Engineer: The target is a cupin domain-containing protein from Alphaproteobacteria: MTVAAKSEIQIDNDEVRVTEWRLPPGSATGHHTHGMDYVVVPMADGEMTIVAPDGTRSLAQLKTGRSYARKAGVQHDVRNESTAEIVFLEIELKA

The starting minibinder is: MKKEEERQFRRAIAFLEALAQVVPFPSEEAMKEFAEEVFKSLFPLVDIDEAIKEAEKRLRENS

Analyst: All structures and binding effects here are computed predictions, not laboratory measurements.

Engineer: What does glutamine in place of the binder's Ala18 do? That first-helix alanine only grazes target Ile11, Val16, Val18 and Ile91.

Analyst: It is predicted to destabilize the complex greatly. Gln18 rests against target Val16, but binder Arg11 loses its hydrogen bond to the target backbone and binder Gln21 leaves target Ile11. This hydrophobic patch probably has little room for a long polar side chain. Alanine stays.

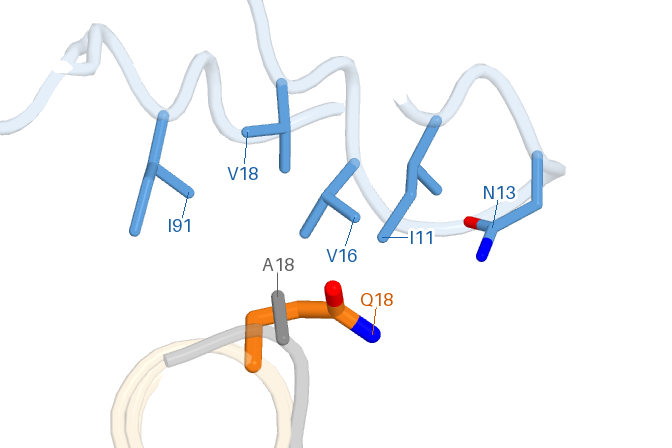
Glutamine (orange) in place of binder Ala18 (gray), with target Ile11, Asn13, Val16, Val18 and Ile91 in blue. Dashes in these pictures mark polar contacts in a single prediction; the description keeps to bonds found in a majority of the models.

Engineer: And methionine in place of binder Gln21, which lies against target Ile11?

Analyst: Predicted binding is essentially unchanged. Methionine meets the same isoleucine, suggesting that the amide is dispensable. The starting design remains the incumbent.

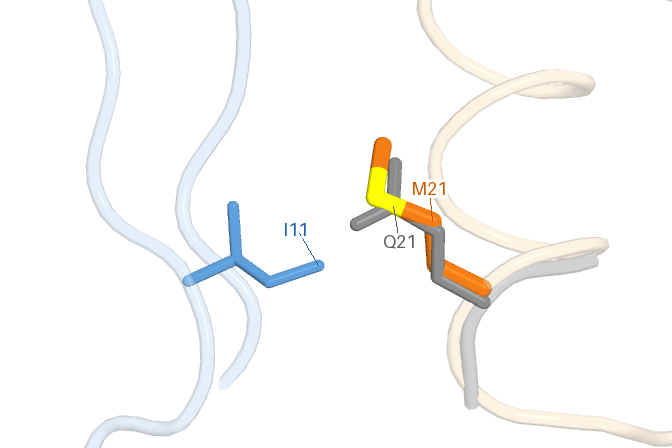
Methionine in place of binder Gln21, with target Ile11.

Engineer: What about glycine in place of binder Phe15, which sits on target Val39 and Ile91?

Analyst: The modelled interface deteriorates sharply. Glycine only brushes target Val16 and Leu93, and binder Phe34 loses target Val41 and Gly65. Removing the ring probably leaves a hydrophobic gap, and glycine may also loosen the helix. Phenylalanine stays.

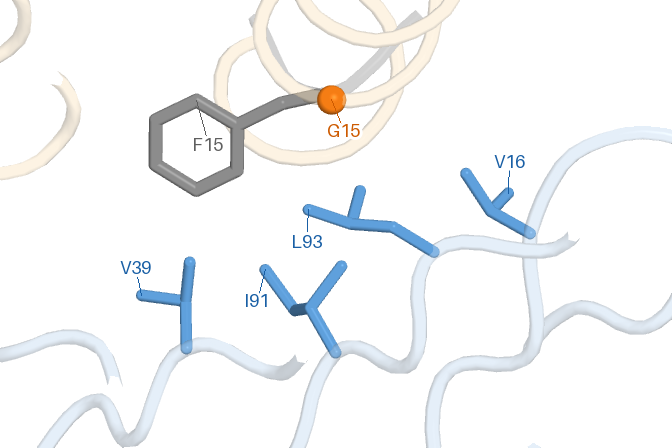
Glycine in place of binder Phe15, with target Val16, Val39, Ile91 and Leu93.

Engineer: On the binder's second helix, consider aspartate in place of Glu37 with threonine in place of Ser41. The glutamate skims target Ser67, and the serine target Ala69 and Lys71.

Analyst: This variant is a better predicted binder and becomes the incumbent. Binder Asp37 forms a salt bridge with target Arg66, and Thr41 settles on target Ala69, though binder Leu42 leaves target Lys71. The charge pair or threonine's extra methyl could help, but their effects cannot be separated here.

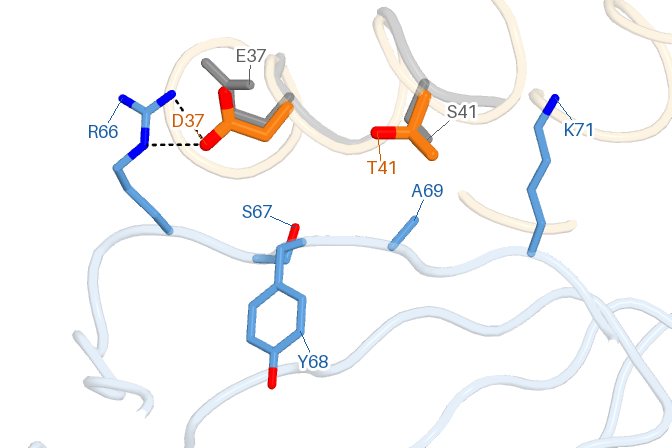
Aspartate and threonine in place of binder Glu37 and Ser41, with target Arg66, Ser67, Ala69 and Lys71.

Engineer: How does tyrosine fare in place of binder Gln21, beside target Ile11?

Analyst: It is predicted to impair binding, so glutamine stays. Tyrosine still touches that isoleucine, and the contacts don't explain the decline. Perhaps flexible chains like glutamine and methionine fit more easily than a ring.

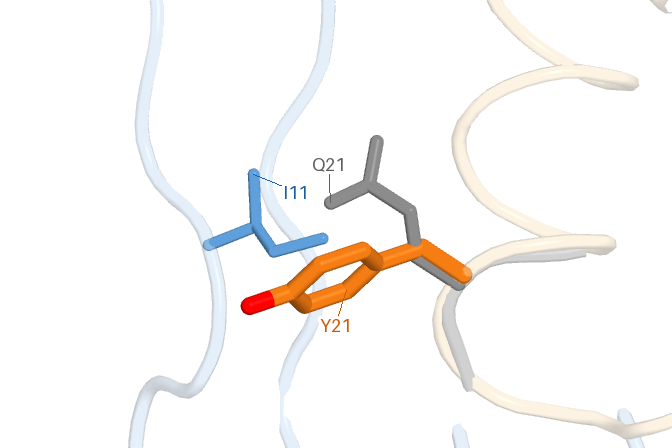
Tyrosine in place of binder Gln21, with target Ile11.

Engineer: And glutamate in place of binder Arg11? The arginine forms a salt bridge with target Asp37, lies against target Leu93 and Ala95, and hydrogen-bonds to that alanine's backbone.

Analyst: The variant is a far poorer predicted binder and is set aside. Those contacts disappear, and Glu11 puts a negative charge near target Asp37, probably turning attraction into repulsion.

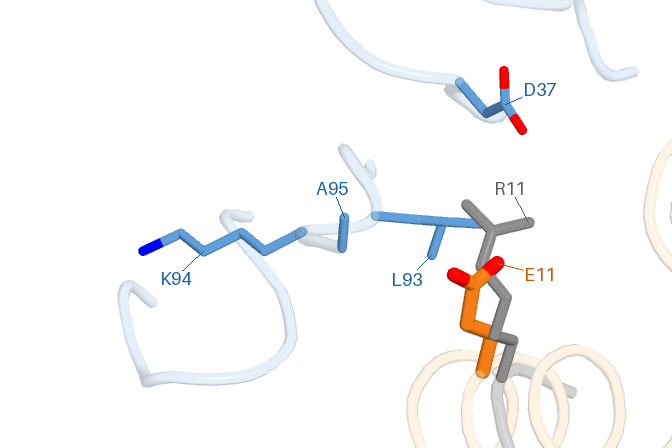
Glutamate in place of binder Arg11, with target Asp37, Leu93, Lys94 and Ala95.

Engineer: What about aspartate in place of binder Leu42, which leans on target Asp37 and Ala69?

Analyst: It is predicted to destabilize the complex severely. Asp42 touches target Leu93 but sits near target Asp37, and binder Arg11 loses its salt bridge there. Neighboring acids probably disrupt this corner. Leucine stays.

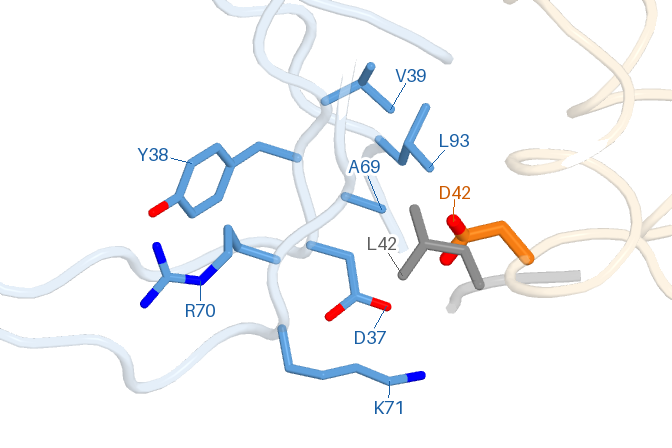
Aspartate in place of binder Leu42, with target Asp37, Ala69, Lys71 and Leu93.

Engineer: And serine in place of binder Met1, which has no lasting contact with the target?

Analyst: The modelled interface improves, and Ser1 joins the incumbent. Serine has no steady contact either, and binder Leu19 slips off target Val41, so the contacts leave the gain unexplained.

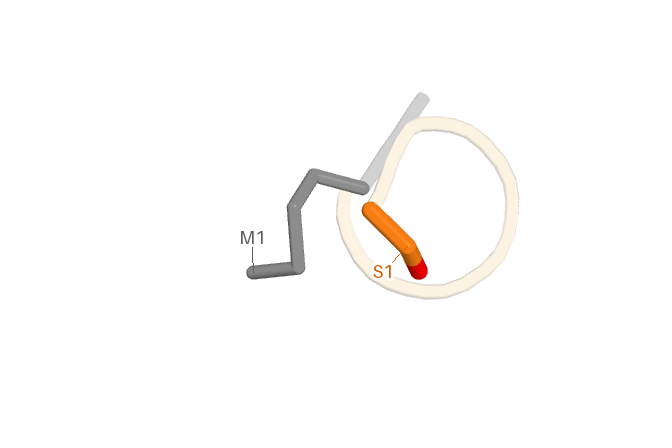
Serine in place of binder Met1, with no target residue close enough to draw.

Engineer: What does valine do in place of binder Arg11, the partner of target Asp37, Leu93 and Ala95?

Analyst: It is predicted to impair binding greatly. Of those partners, valine keeps only Leu93. Since neutral and acidic swaps both do badly, arginine's charge and reach probably matter in themselves. It stays.

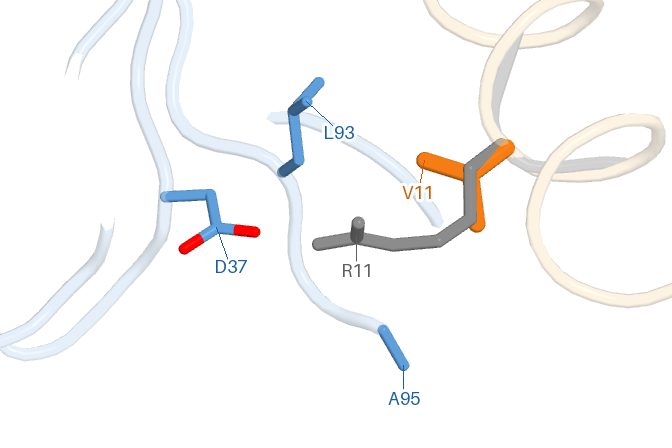
Valine in place of binder Arg11, with target Asp37, Leu93 and Ala95.

Engineer: With Ser1 now present, what about aspartate in place of binder Leu42, still against target Asp37 and Ala69?

Analyst: Again the modelled interface deteriorates badly, and leucine stays. Asp42 touches target Ala69 and forms a salt bridge with target Lys71, but binder Phe34 loses contacts with target Arg66 and Ser67. Both results suggest that this position needs nonpolar bulk, for which a salt bridge does not compensate.

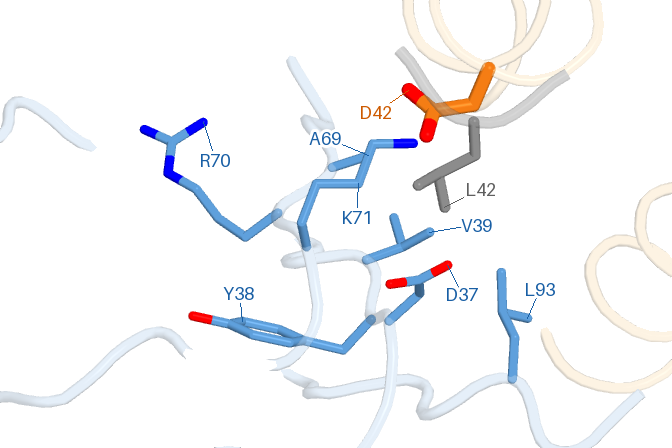
Aspartate in place of binder Leu42, with target Asp37, Val39, Ala69 and Lys71.

Engineer: And asparagine in place of binder Phe34? That residue touches target Val41, Gly65, Arg66 and Ser67, and its backbone hydrogen-bonds to the serine.

Analyst: The swap is predicted to stabilize the complex and is carried forward. Asn34 keeps the contact with target Gly65 and the backbone pairing with target Ser67, and its side chain hydrogen-bonds to that serine. Binder Leu19 regains target Val41, while binder Val22 reaches target Ile11. A compact polar group may suit this loop and let the first helix settle.

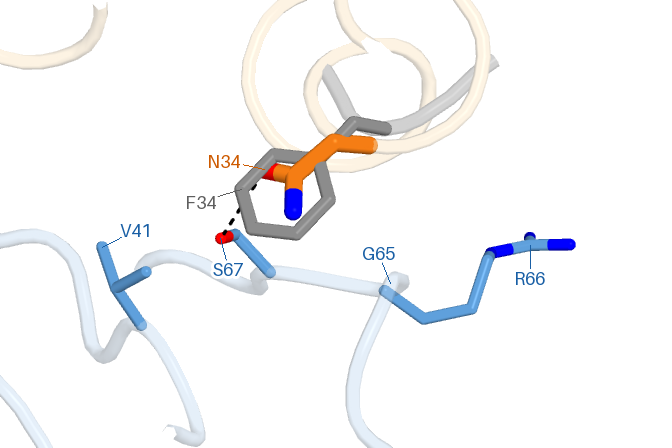
Asparagine in place of binder Phe34, with target Val41, Gly65, Arg66 and Ser67.

Engineer: Consider methionine in place of binder Phe15 with serine in place of binder Asp37. The ring covers target Val39 and Ile91, and the acid pairs with target Arg66.

Analyst: Predicted binding is about level, so the incumbent stands. Met15 lies on target Leu93, while Ser37 only grazes target Ser67 and Tyr68. Methionine may supply the bulk that glycine lacks, and the salt bridge may be optional, although one swap could mask the other.

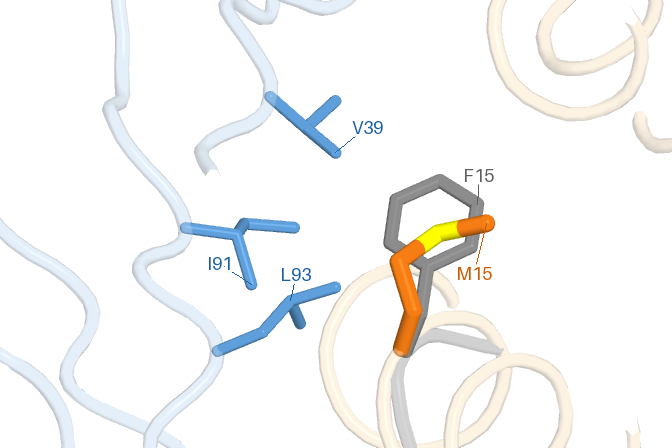
Methionine in place of binder Phe15, with target Val39, Ile91 and Leu93.

Engineer: What about glutamate in place of binder Lys3 with lysine in place of binder Glu5? Neither original residue steadily touches the target.

Analyst: Predicted binding hardly moves, and neither swap is kept. The new residues also lack steady contacts, which is probably why the charge reversals matter little.

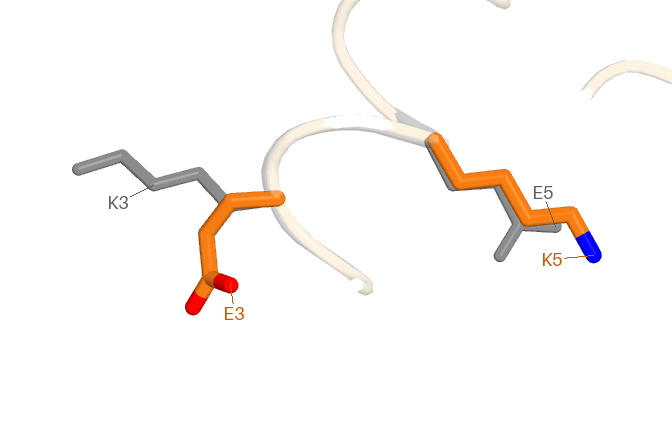
Glutamate and lysine in place of binder Lys3 and Glu5, with no target residue close enough to draw.

Engineer: And valine in place of binder Glu17, which sits near the like-charged target Glu15?

Analyst: The modelled interface is about as good, so glutamate stays. Val17 makes no steady contact, and binder Arg58 forms a salt bridge with target Glu15. The contacts don't explain why this seemingly favorable exchange brings no gain.

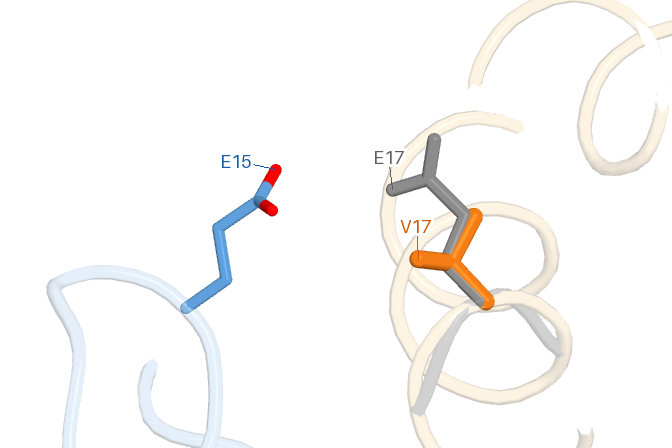
Valine in place of binder Glu17, with target Glu15.

Engineer: How about asparagine in place of binder Ala14 with valine in place of binder Thr41? The originals touch target Glu15 and Ala69, respectively.

Analyst: This is a comparable predicted binder, and the incumbent holds. Both contacts persist, and binder Glu17 is no longer close to target Glu15. Valine resembles threonine in shape, so the hydroxyl may be unnecessary, though the paired swaps leave that uncertain.

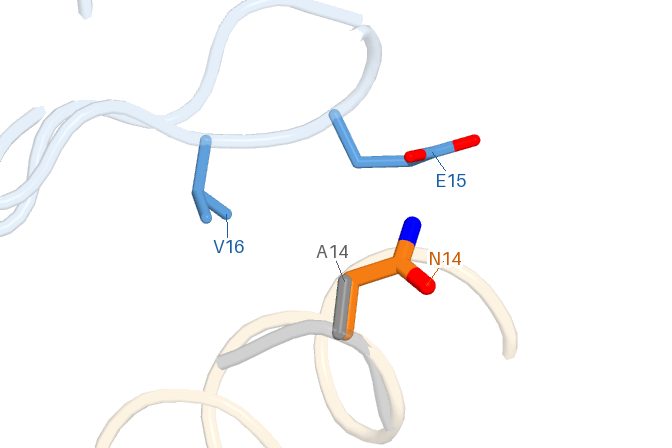
Asparagine in place of binder Ala14, with target Glu15 and Val16.

Engineer: And arginine in place of binder Asn34, which touches target Gly65 and hydrogen-bonds to target Ser67?

Analyst: It is a poorer predicted binder, so asparagine stays. Arg34 keeps the glycine contact and backbone pairing but lacks the side-chain hydrogen bond. Binder Val22 leaves target Ile11, while binder Val23 meets target Met43. As the comparison with phenylalanine also suggests, a short amide seems to fit better than a large side chain.

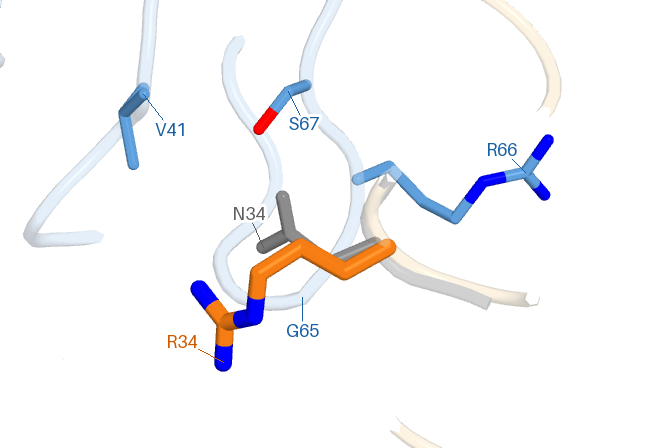
Arginine in place of binder Asn34, with target Val41, Gly65, Arg66 and Ser67.

Engineer: Which design is best overall?

Analyst: The incumbent with Ser1, Asn34, Asp37 and Thr41, a far better predicted binder than the start: SKKEEERQFRRAIAFLEALAQVVPFPSEEAMKENAEDVFKTLFPLVDIDEAIKEAEKRLRENS

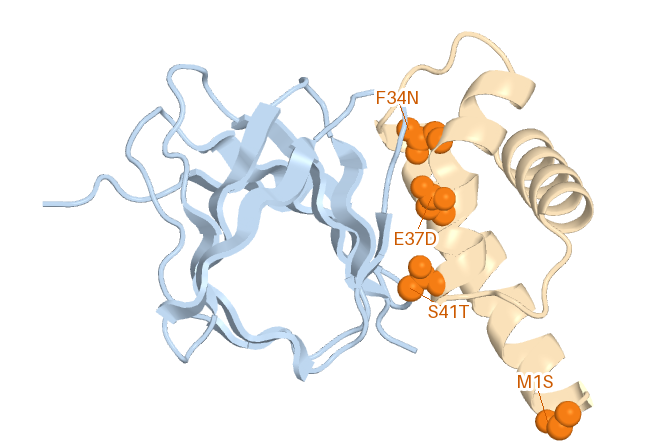
The final complex, with the target pale blue, the binder pale orange and side chains that differ from the start as orange spheres.

Engineer: What does this target want from a binder?

Analyst: On the binder's first helix, the predictions favor arginine at 11 to reach target Asp37, a large hydrophobic residue at 15 over the target's strands, and a small one at 18. On the second, they favor asparagine at 34 for target Ser67 and leucine at 42 against target Ala69. Binder Asp37 and Thr41 are favored as a pair, though neither appears irreplaceable. Binder Leu19, Val22, Val38 and Phe43 add hydrophobic contacts, but no variant tests them.

The predictions argue against acids at binder positions 11 and 42, valine at 11, glycine at 15 and glutamine at 18, and less strongly against tyrosine at 21 and bulky residues at 34.